The target is a hemerythrin-like domain-containing protein from Planctomycetota: MNDVPPLFTRVDISAGSAGPPARSSPAGDLSETNRLLQEMVAQQRRSCDLLTELLAQVSLQQRQRAAELKTWKEANPELATSCRRAAESLSKVHTEFLASIAQEAAENADDFTDSEYALGEFIDRYGPRLAHFNGVLQLFAQLGAPLPPSEASAEG

The starting design was a 65-residue minibinder: SEEEILKELRDYFSEFLEELSKNPNGKFGVEELKSFLKEFDELEKQGKLREFAKAFIKFSTKSSQ

Computed backbone of the complex, before any changes:
């Protein structure tokens, strides 16, 4: 694809007035273009530095949480086992409740098509409870999950 | 506090158990939830529920101390 638009566009500065210092020709503006590119690179670098810092903070928090969970499970093996059993029981409850909700949604599907308020009421009835239940279930599952084998914490 | 968290958890699941008991399609989940609440009561009798509550609070949020 060798078809290149004209290098000289209508927006090119042909009016060289009121400009910043001493740049009155498009060819002379390569210095200004380089300066702007340097500013863009500096901004991009700052953005990358901030992203790197965020990733480091997120990664550190995740490693700290994993280490804290490991320490707690080693100190409280019976509690961790109880949390695992609780998560298994709650998972079964969750599955049965979802099945019940799915059946009700199927039986009332025509109402949802006929009225957006019917769907909204259905979601308001079950949505917050499901979200809260799932949050609690996930926490029990994390507390009860078996420790993974690793080089530093093998067989824990 | 630990006592407040434990009360909220127990109340939540007891209320949920009552709701499941009224739902005809929820009977299978009723026995599993009763088993969960029974285990919860056993931890209380053993005096381990406070340590569980501390862990629950600590690990339920990742951005707050």
């Amino acid at each position: 694809m060798n078809d290149v638009p004209p290098l000289f566009t209508r927006v090119d500065i042909s009016a060289g007035s009121a400009g910043p210092p001493a740049r009155s020709s498009p060819a002379g503006d390569l210095s200004e273009t380089n300066r702007l590119l340097q500013e863009m690179v500096a901004q991009q670098r700052r953005s990358c530095d901030l992203l790197t810092e965020l990733l480091a903070q997120v990664s550190l928090q995740q490693r700290q949480r994993a280490a804290e969970l490991k320490t707690w499970k080693e100190a409280n093996p019976e509690l961790a086992t109880s949390c695992r059993r609780a998560a298994e029981s709650l998972s079964k409850v969750h599955t049965e409740f979802l099945a019940s909700i799915a059946q009700e949604a199927a039986e009332n599907a025509d109402d949802f098509t006929d009225s957006e308020y019917a769907l909204g009421e259905f979601i308001d009835r079950y949505g917050p409870r499901l979200a809260h239940f799932n949050g609690v279930l996930q926490l029990f599952a994390q507390l009860g999950a078996p420790l993974p084998p690793s080089e530093a914490s093998a067989e824990g | 506090s630990e006592e407040e968290i434990l009360k909220e958890l127990r109340d939540y699941f007891s209320e949920f158990l009552e709701e499941l008991s009224k739902n005809p399609n929820g009977k299978f989940g009723v026995e599993e939830l009763k088993s969960f609440l029974k285990e919860f009561d056993e931890l209380e009798k053993q005096g381990k529920l406070r340590e569980f509550a501390k862990a629950f609070i600590k690990f339920s949020t990742k951005s707050s101390q």

The site was a mostly helical surface, with hydrophobic target residues such as L90, F97, F133, V136 and F140 alongside charged ones such as R85, K92, E96 and R129. The binder met it with three helices. Below, residues numbered 65 and up are the target's, and lower numbers are the binder's. All structures and effects on binding were computed by a prediction model, and none was measured.

The first variant, N25I/G29E/L33H/L43F, sharply decreased predicted affinity. It gave no reliable pose, so only the old contacts offered clues. G29 and L33 in helix 2 had lain near target V93, where a charged or polar replacement may have fitted poorly. Loop residue N25 had only grazed the target, while L43 had rested on target L79.

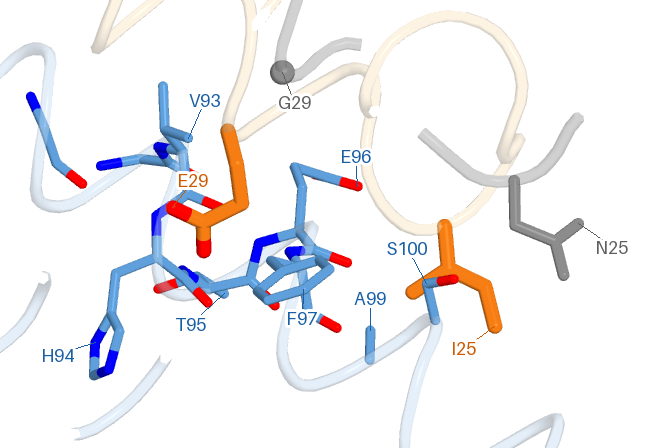
N25I and G29E are overlaid on the earlier pose near target V93, E96 and S100, with old side chains gray, new ones orange and target residues blue. Throughout, dashed lines are the polar contacts of just the one model drawn; a bond that most other predictions lack is treated as absent in the text.

With F16K/F28G/G29A/E39R, predicted affinity fell steeply, again without a dependable pose. F16 in helix 1 had sat against target V93, F97, R129 and F133, an unpromising place for a positive charge. E39R also put a positive charge where glutamate had paired with target R85, so repulsion was plausible at both spots.

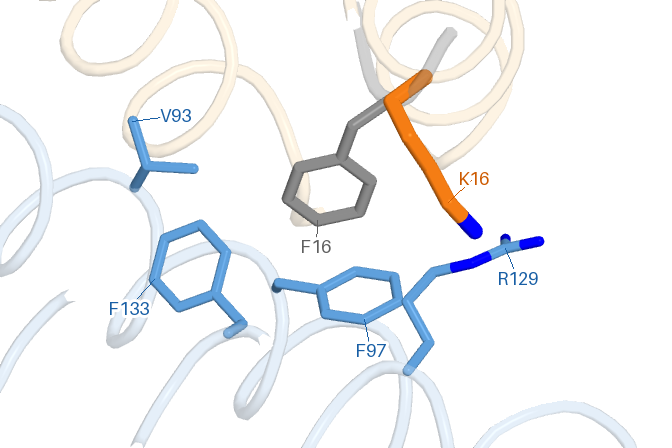
F16K is overlaid on the earlier pose beside target V93, F97, R129 and F133.

Y12W/F13Y/F52L/F56I was predicted to destabilize the complex severely, and the model could not place it with confidence. It altered aromatics in helices 1 and 3 that had together covered target L90, F133, V136 and F140. Reshaping so much hydrophobic packing at once may have been too disruptive.

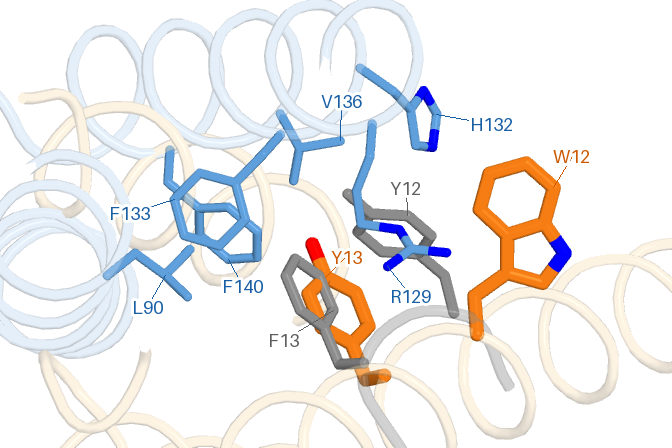
Y12W and F13Y are superimposed on the earlier pose near target L90, H132, F133 and V136.

Y12Q/K48R was computed to be very unfavorable and also lacked a trustworthy pose. Y12 had packed against target R129, H132 and F133 and hydrogen-bonded to the R129 backbone. Arginine kept the charge with which K48 had paired with target E78, making the lost ring the likelier cause.

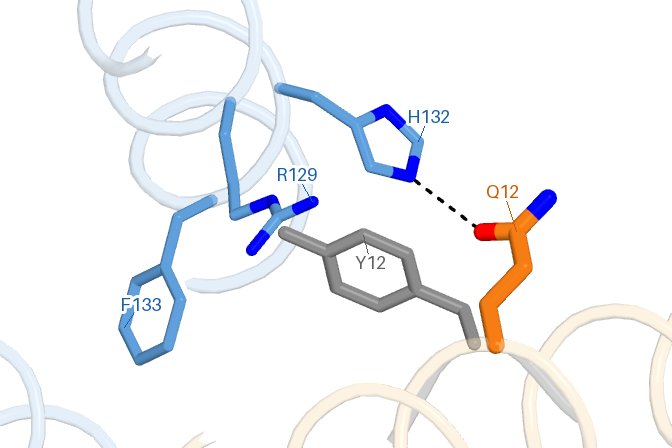
Y12Q is shown with target R129, H132 and F133.

Predicted affinity dropped heavily for Y12F/F13N, with no convincing pose. Position 12 kept its ring and lost only a hydroxyl. I would sooner suspect F13N, which offered a small polar amide to the hydrophobic target residues L90, F133 and V136.

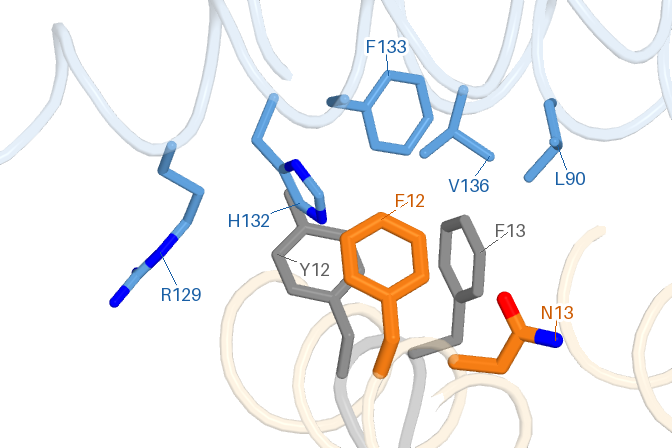
Y12F and F13N are overlaid on the earlier pose among target L90, R129, H132, F133 and V136.

F16Y/A55G/F56L/K58N brought a large decrease in predicted affinity, and its placement was uncertain. It added a hydroxyl near target F97 and F133 and shrank helix 3 side chains that had touched target W72, F140 and E68. Glycine could also have loosened that helix. None of these variants displaced the starting design.

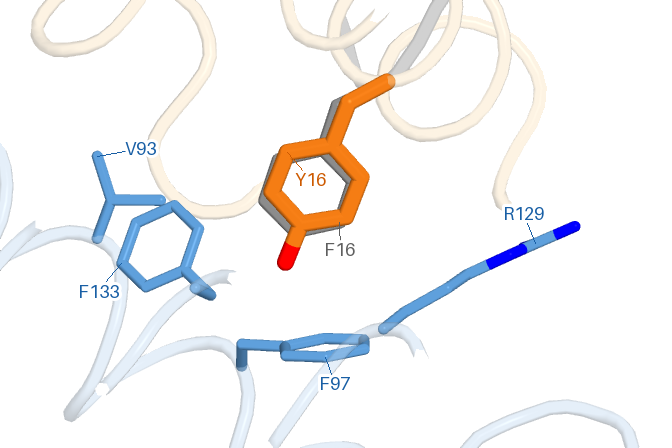
F16Y appears beside target V93, F97, R129 and F133.

F28V/E32Y increased predicted affinity and became the best design so far. Both positions were in helix 2. Valine kept the contact that F28 had made with target E96, while tyrosine extended position 32 from target K92 alone to both K92 and E96. A ring can lie along the carbon stems of such charged residues, which may have helped, though the mutations were not tested separately.

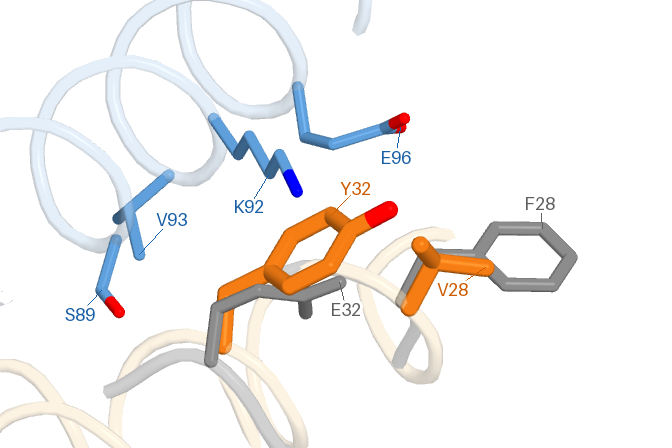
E32Y and F28V are shown near target S89, K92, V93 and E96.

On that background, Y12F/E39Q/E51L/F52L was predicted to stabilize the complex, and all four mutations were carried forward. Position 12 gave up its hydrogen bond to the target R129 backbone, but now packed against R129 and F133 as well as H132. Q39 traded a salt bridge with target R85 for hydrogen bonds to S89 and the A86 backbone, while still lying against R85. L51 stayed on target L79, and L52 kept F140 but lost C83. Nearby, F56 shifted from target V136 toward L143. No one mutation could take the credit, but Y12F and F52L were evidently tolerable in this company.

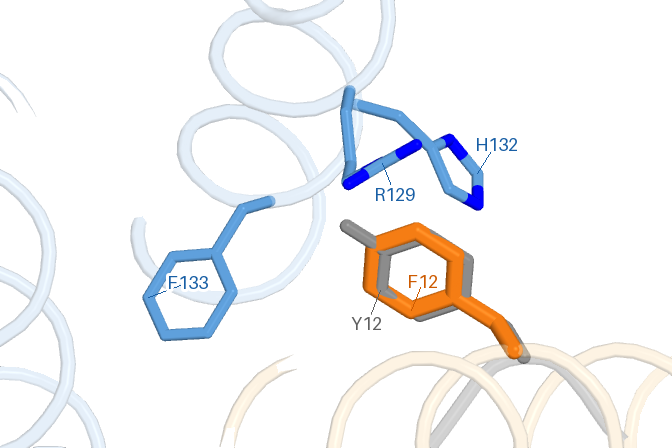
Y12F is drawn against target R129, H132 and F133.

G29A/Y32E/S35G/S64N left predicted affinity essentially unchanged and was not kept. E32 replaced the tyrosine's packing on target E96 with a salt bridge to K92, while A29 came to rest on E96, perhaps compensating. S35 and S64 had hardly reached the target, and their replacements made no lasting contact.

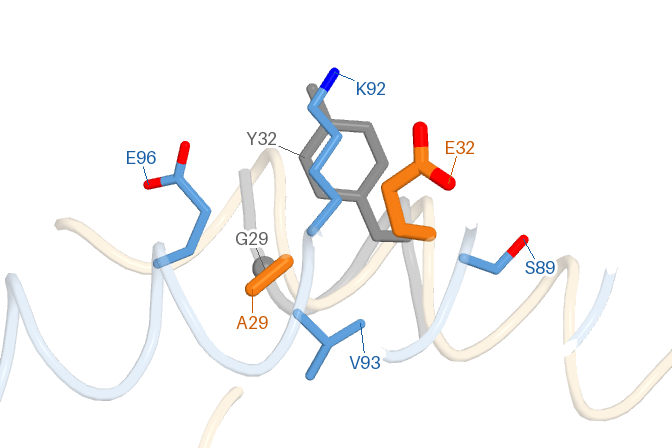
Y32E and G29A appear with target S89, K92, V93 and E96.

Predicted affinity rose with F16M/V28G/L51E/K58R, which became the best design so far. M16 retained target F97 and F133 but no longer leaned on R129, consistent with a flexible hydrophobic chain suiting that patch. The restored E51 hydrogen-bonded to target W72 while staying on L79, and binder N25 settled against target Q103. G28 and R58 made only glancing contact where their predecessors had packed on target E96 and E68, so those contacts seemed dispensable.

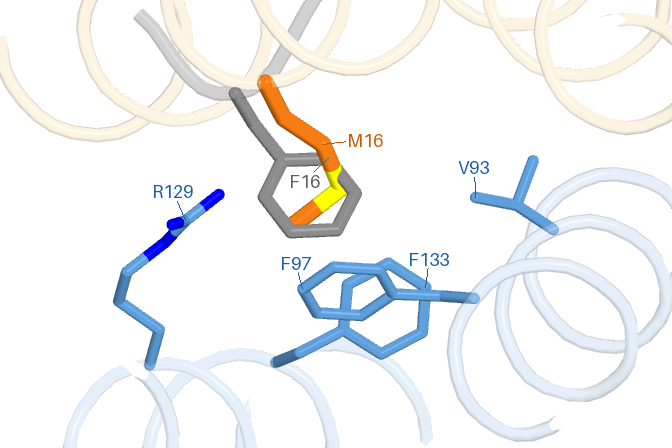
F16M is shown among target V93, F97, R129 and F133.

For F12Q/E19G/Y32F/F36L, the model predicted a steep fall in affinity. Q12 hydrogen-bonded to target H132 but left R129 and F133. G19 lost the salt bridge to R129, although binder E15 took it over. F32 lost target E96, and L36 no longer reached F140, which binder F40 now touched. The substitute contacts apparently did not make up for the original packing.

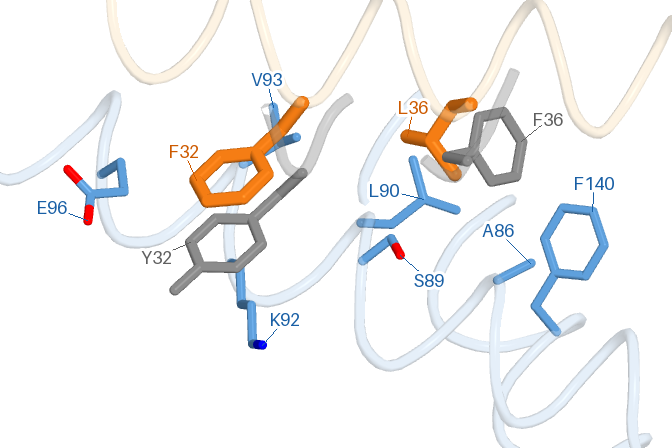
F36L and Y32F are shown with target A86, L90, K92, E96 and F140.

G29S/Y32E/Q39E/L52F was computed to be unfavorable, despite several attractive contacts. E32 and E39 formed salt bridges with target K92 and R85, and F52 spread across L79, C83, F140 and L143. However, Q39's hydrogen bonds were gone, binder F56 came off target F140, and L33 came off V93. The larger ring at 52 may have displaced its neighbor, a reminder to check what a new contact costs elsewhere.

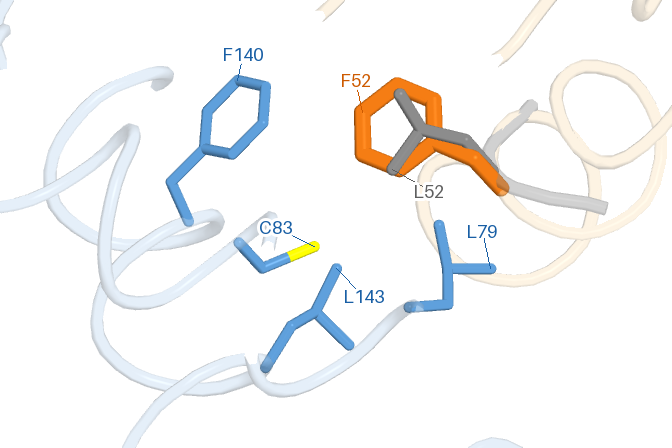
L52F is drawn with target L79, C83, F140 and L143.

N25R/A55R/F56L/R58N strongly decreased predicted affinity. R25 reached from the loop to form salt bridges with target E104 and E107, but helix 3 lost ground. L56 fell short of target F140, and binder F59 lost E68 and W72, possibly pushed aside by the long arginine at 55. Exposed salt bridges compete with water and may have been poor compensation.

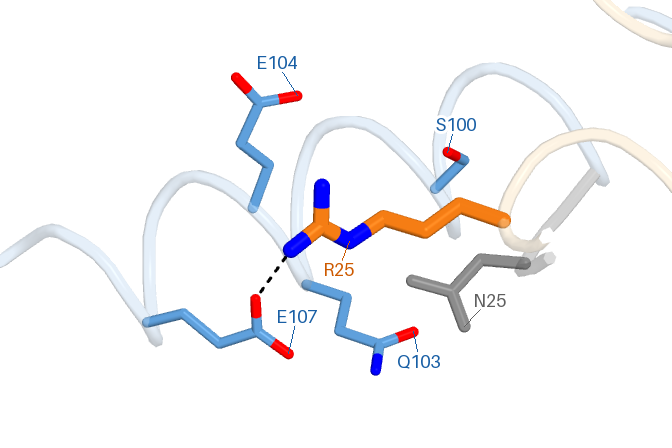
N25R appears near target S100, Q103, E104 and E107.

A large loss of predicted affinity followed M16P/E19V/L20H/A55V. P16 abandoned target F97 and F133, and proline probably strained helix 1 too. H20 picked up F97, but V19 could not pair with R129. V55 kept alanine's contacts with target W72 and L143, yet binder F59 again lost W72, hinting that there was little spare room at 55.

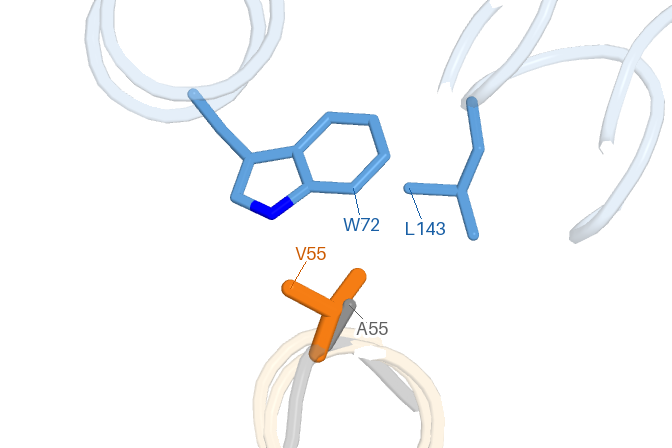
A55V is shown beside target W72 and L143.

Predicted affinity decreased with F13L/N23T/N25Y/Y32Q. Although hydrophobic, L13 held none of the ring's contacts with target L90, F133 and V136, suggesting that reach mattered here. T23 lost the hydrogen bond to target S100, and Q32 exchanged E96 for V93. Y25 spread over target S100, Q103 and E107, apparently without offsetting those losses.

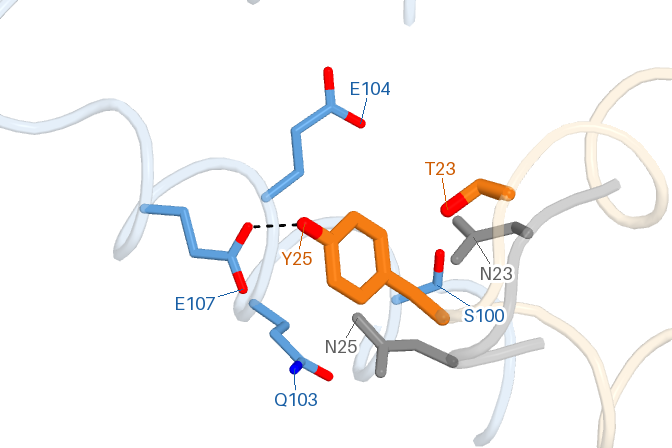
N25Y and N23T are shown near target S100, Q103, E104 and E107.

E19D/L33N/L43F/F56N was predicted to be highly destabilizing and produced no credible pose. Asparagines replaced hydrophobic residues that had covered target V93 and the L139, F140 and L143 patch, a plausible cause. The variant also shortened the partner of target R129 and added bulk beside L79 and S82.

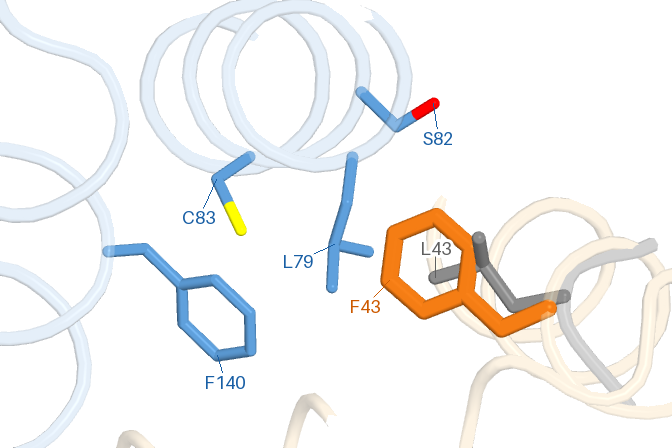
L43F is drawn near target L79, S82, C83 and F140.

M16K/N25S sent predicted affinity sharply down. K16 lost methionine's packing on target F97 and F133 and brought its positive charge close to R129. That likely repulsion fitted the earlier result with lysine here, though S25 also gave up the loop's contact with target Q103.

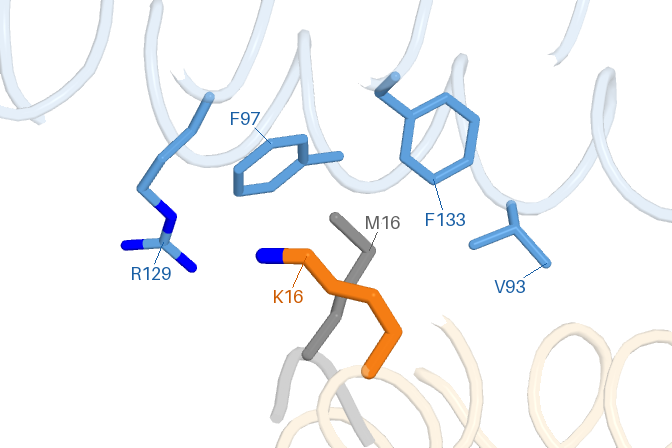
M16K appears with target V93, F97, R129 and F133.

With F12V/F56L, predicted affinity fell. V12 still touched target H132 and F133 but not R129, which binder E19 now packed against. L56 kept target L139 and L143 and once more missed F140. Both replacements were hydrophobic, so the likely shortfall was size and shape.

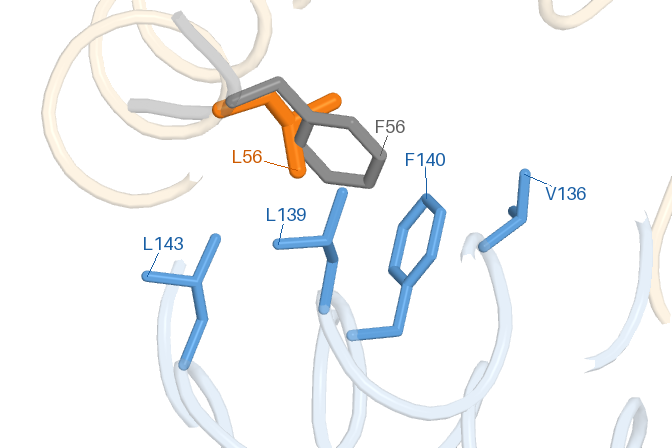
F56L is shown with target V136, L139, F140 and L143.

N23K/N25D/L52F/F59D was computed to be strongly unfavorable, leaving no pose to rely on. F59 had nestled among target R65, E68, L69, W72 and L143. Aspartate would put a negative charge into that partly hydrophobic pocket near E68, though the changes in the loop and at 52 may also have contributed.

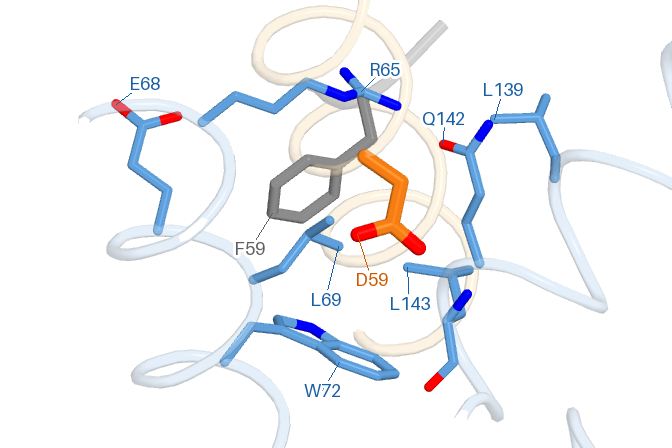
F59D is overlaid on the earlier pose among target R65, E68, L69, W72 and L143.

The best design overall carried Y12F/F16M/F28G/E32Y/E39Q/F52L/K58R relative to the start, with much higher predicted affinity and a confidently modelled interface: SEEEILKELRDFFSEMLEELSKNPNGKGGVEYLKSFLKQFDELEKQGKLRELAKAFIRFSTKSSQ

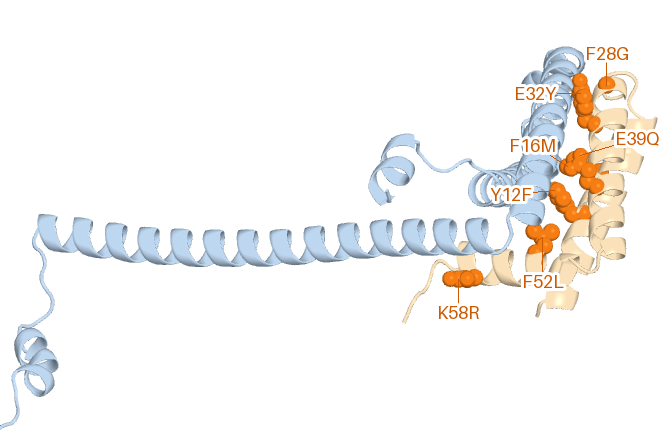
The whole final complex is shown with the target pale blue, the binder pale orange and side chains that differ from the start as orange spheres.

Since mutations always came in groups, the preferences at single positions remain inferences. Overall, the predictions favored broad hydrophobic coverage of the target. In helix 1, that meant phenylalanine at 12 against target R129, H132 and F133, phenylalanine at 13 against L90, F133 and V136, and methionine at 16 against F97 and F133. In helices 2 and 3, it meant keeping F36 and F56 on target F140 and F59 in the pocket by W72, with leucine sufficient at 52 and a small alanine at 55.

Around that core, the favored design used E19 to pair with target R129, and N23, Q39 and E51 to hydrogen-bond with S100, S89 and W72. Tyrosine suited 32, although glutamate was tolerated in one combination, and position 28 needed no side chain. The predictions argued against lysine or proline at 16, polar or smaller replacements for the core phenylalanines, extra bulk at 55, and gaining salt bridges at the rim at the expense of packing in the middle.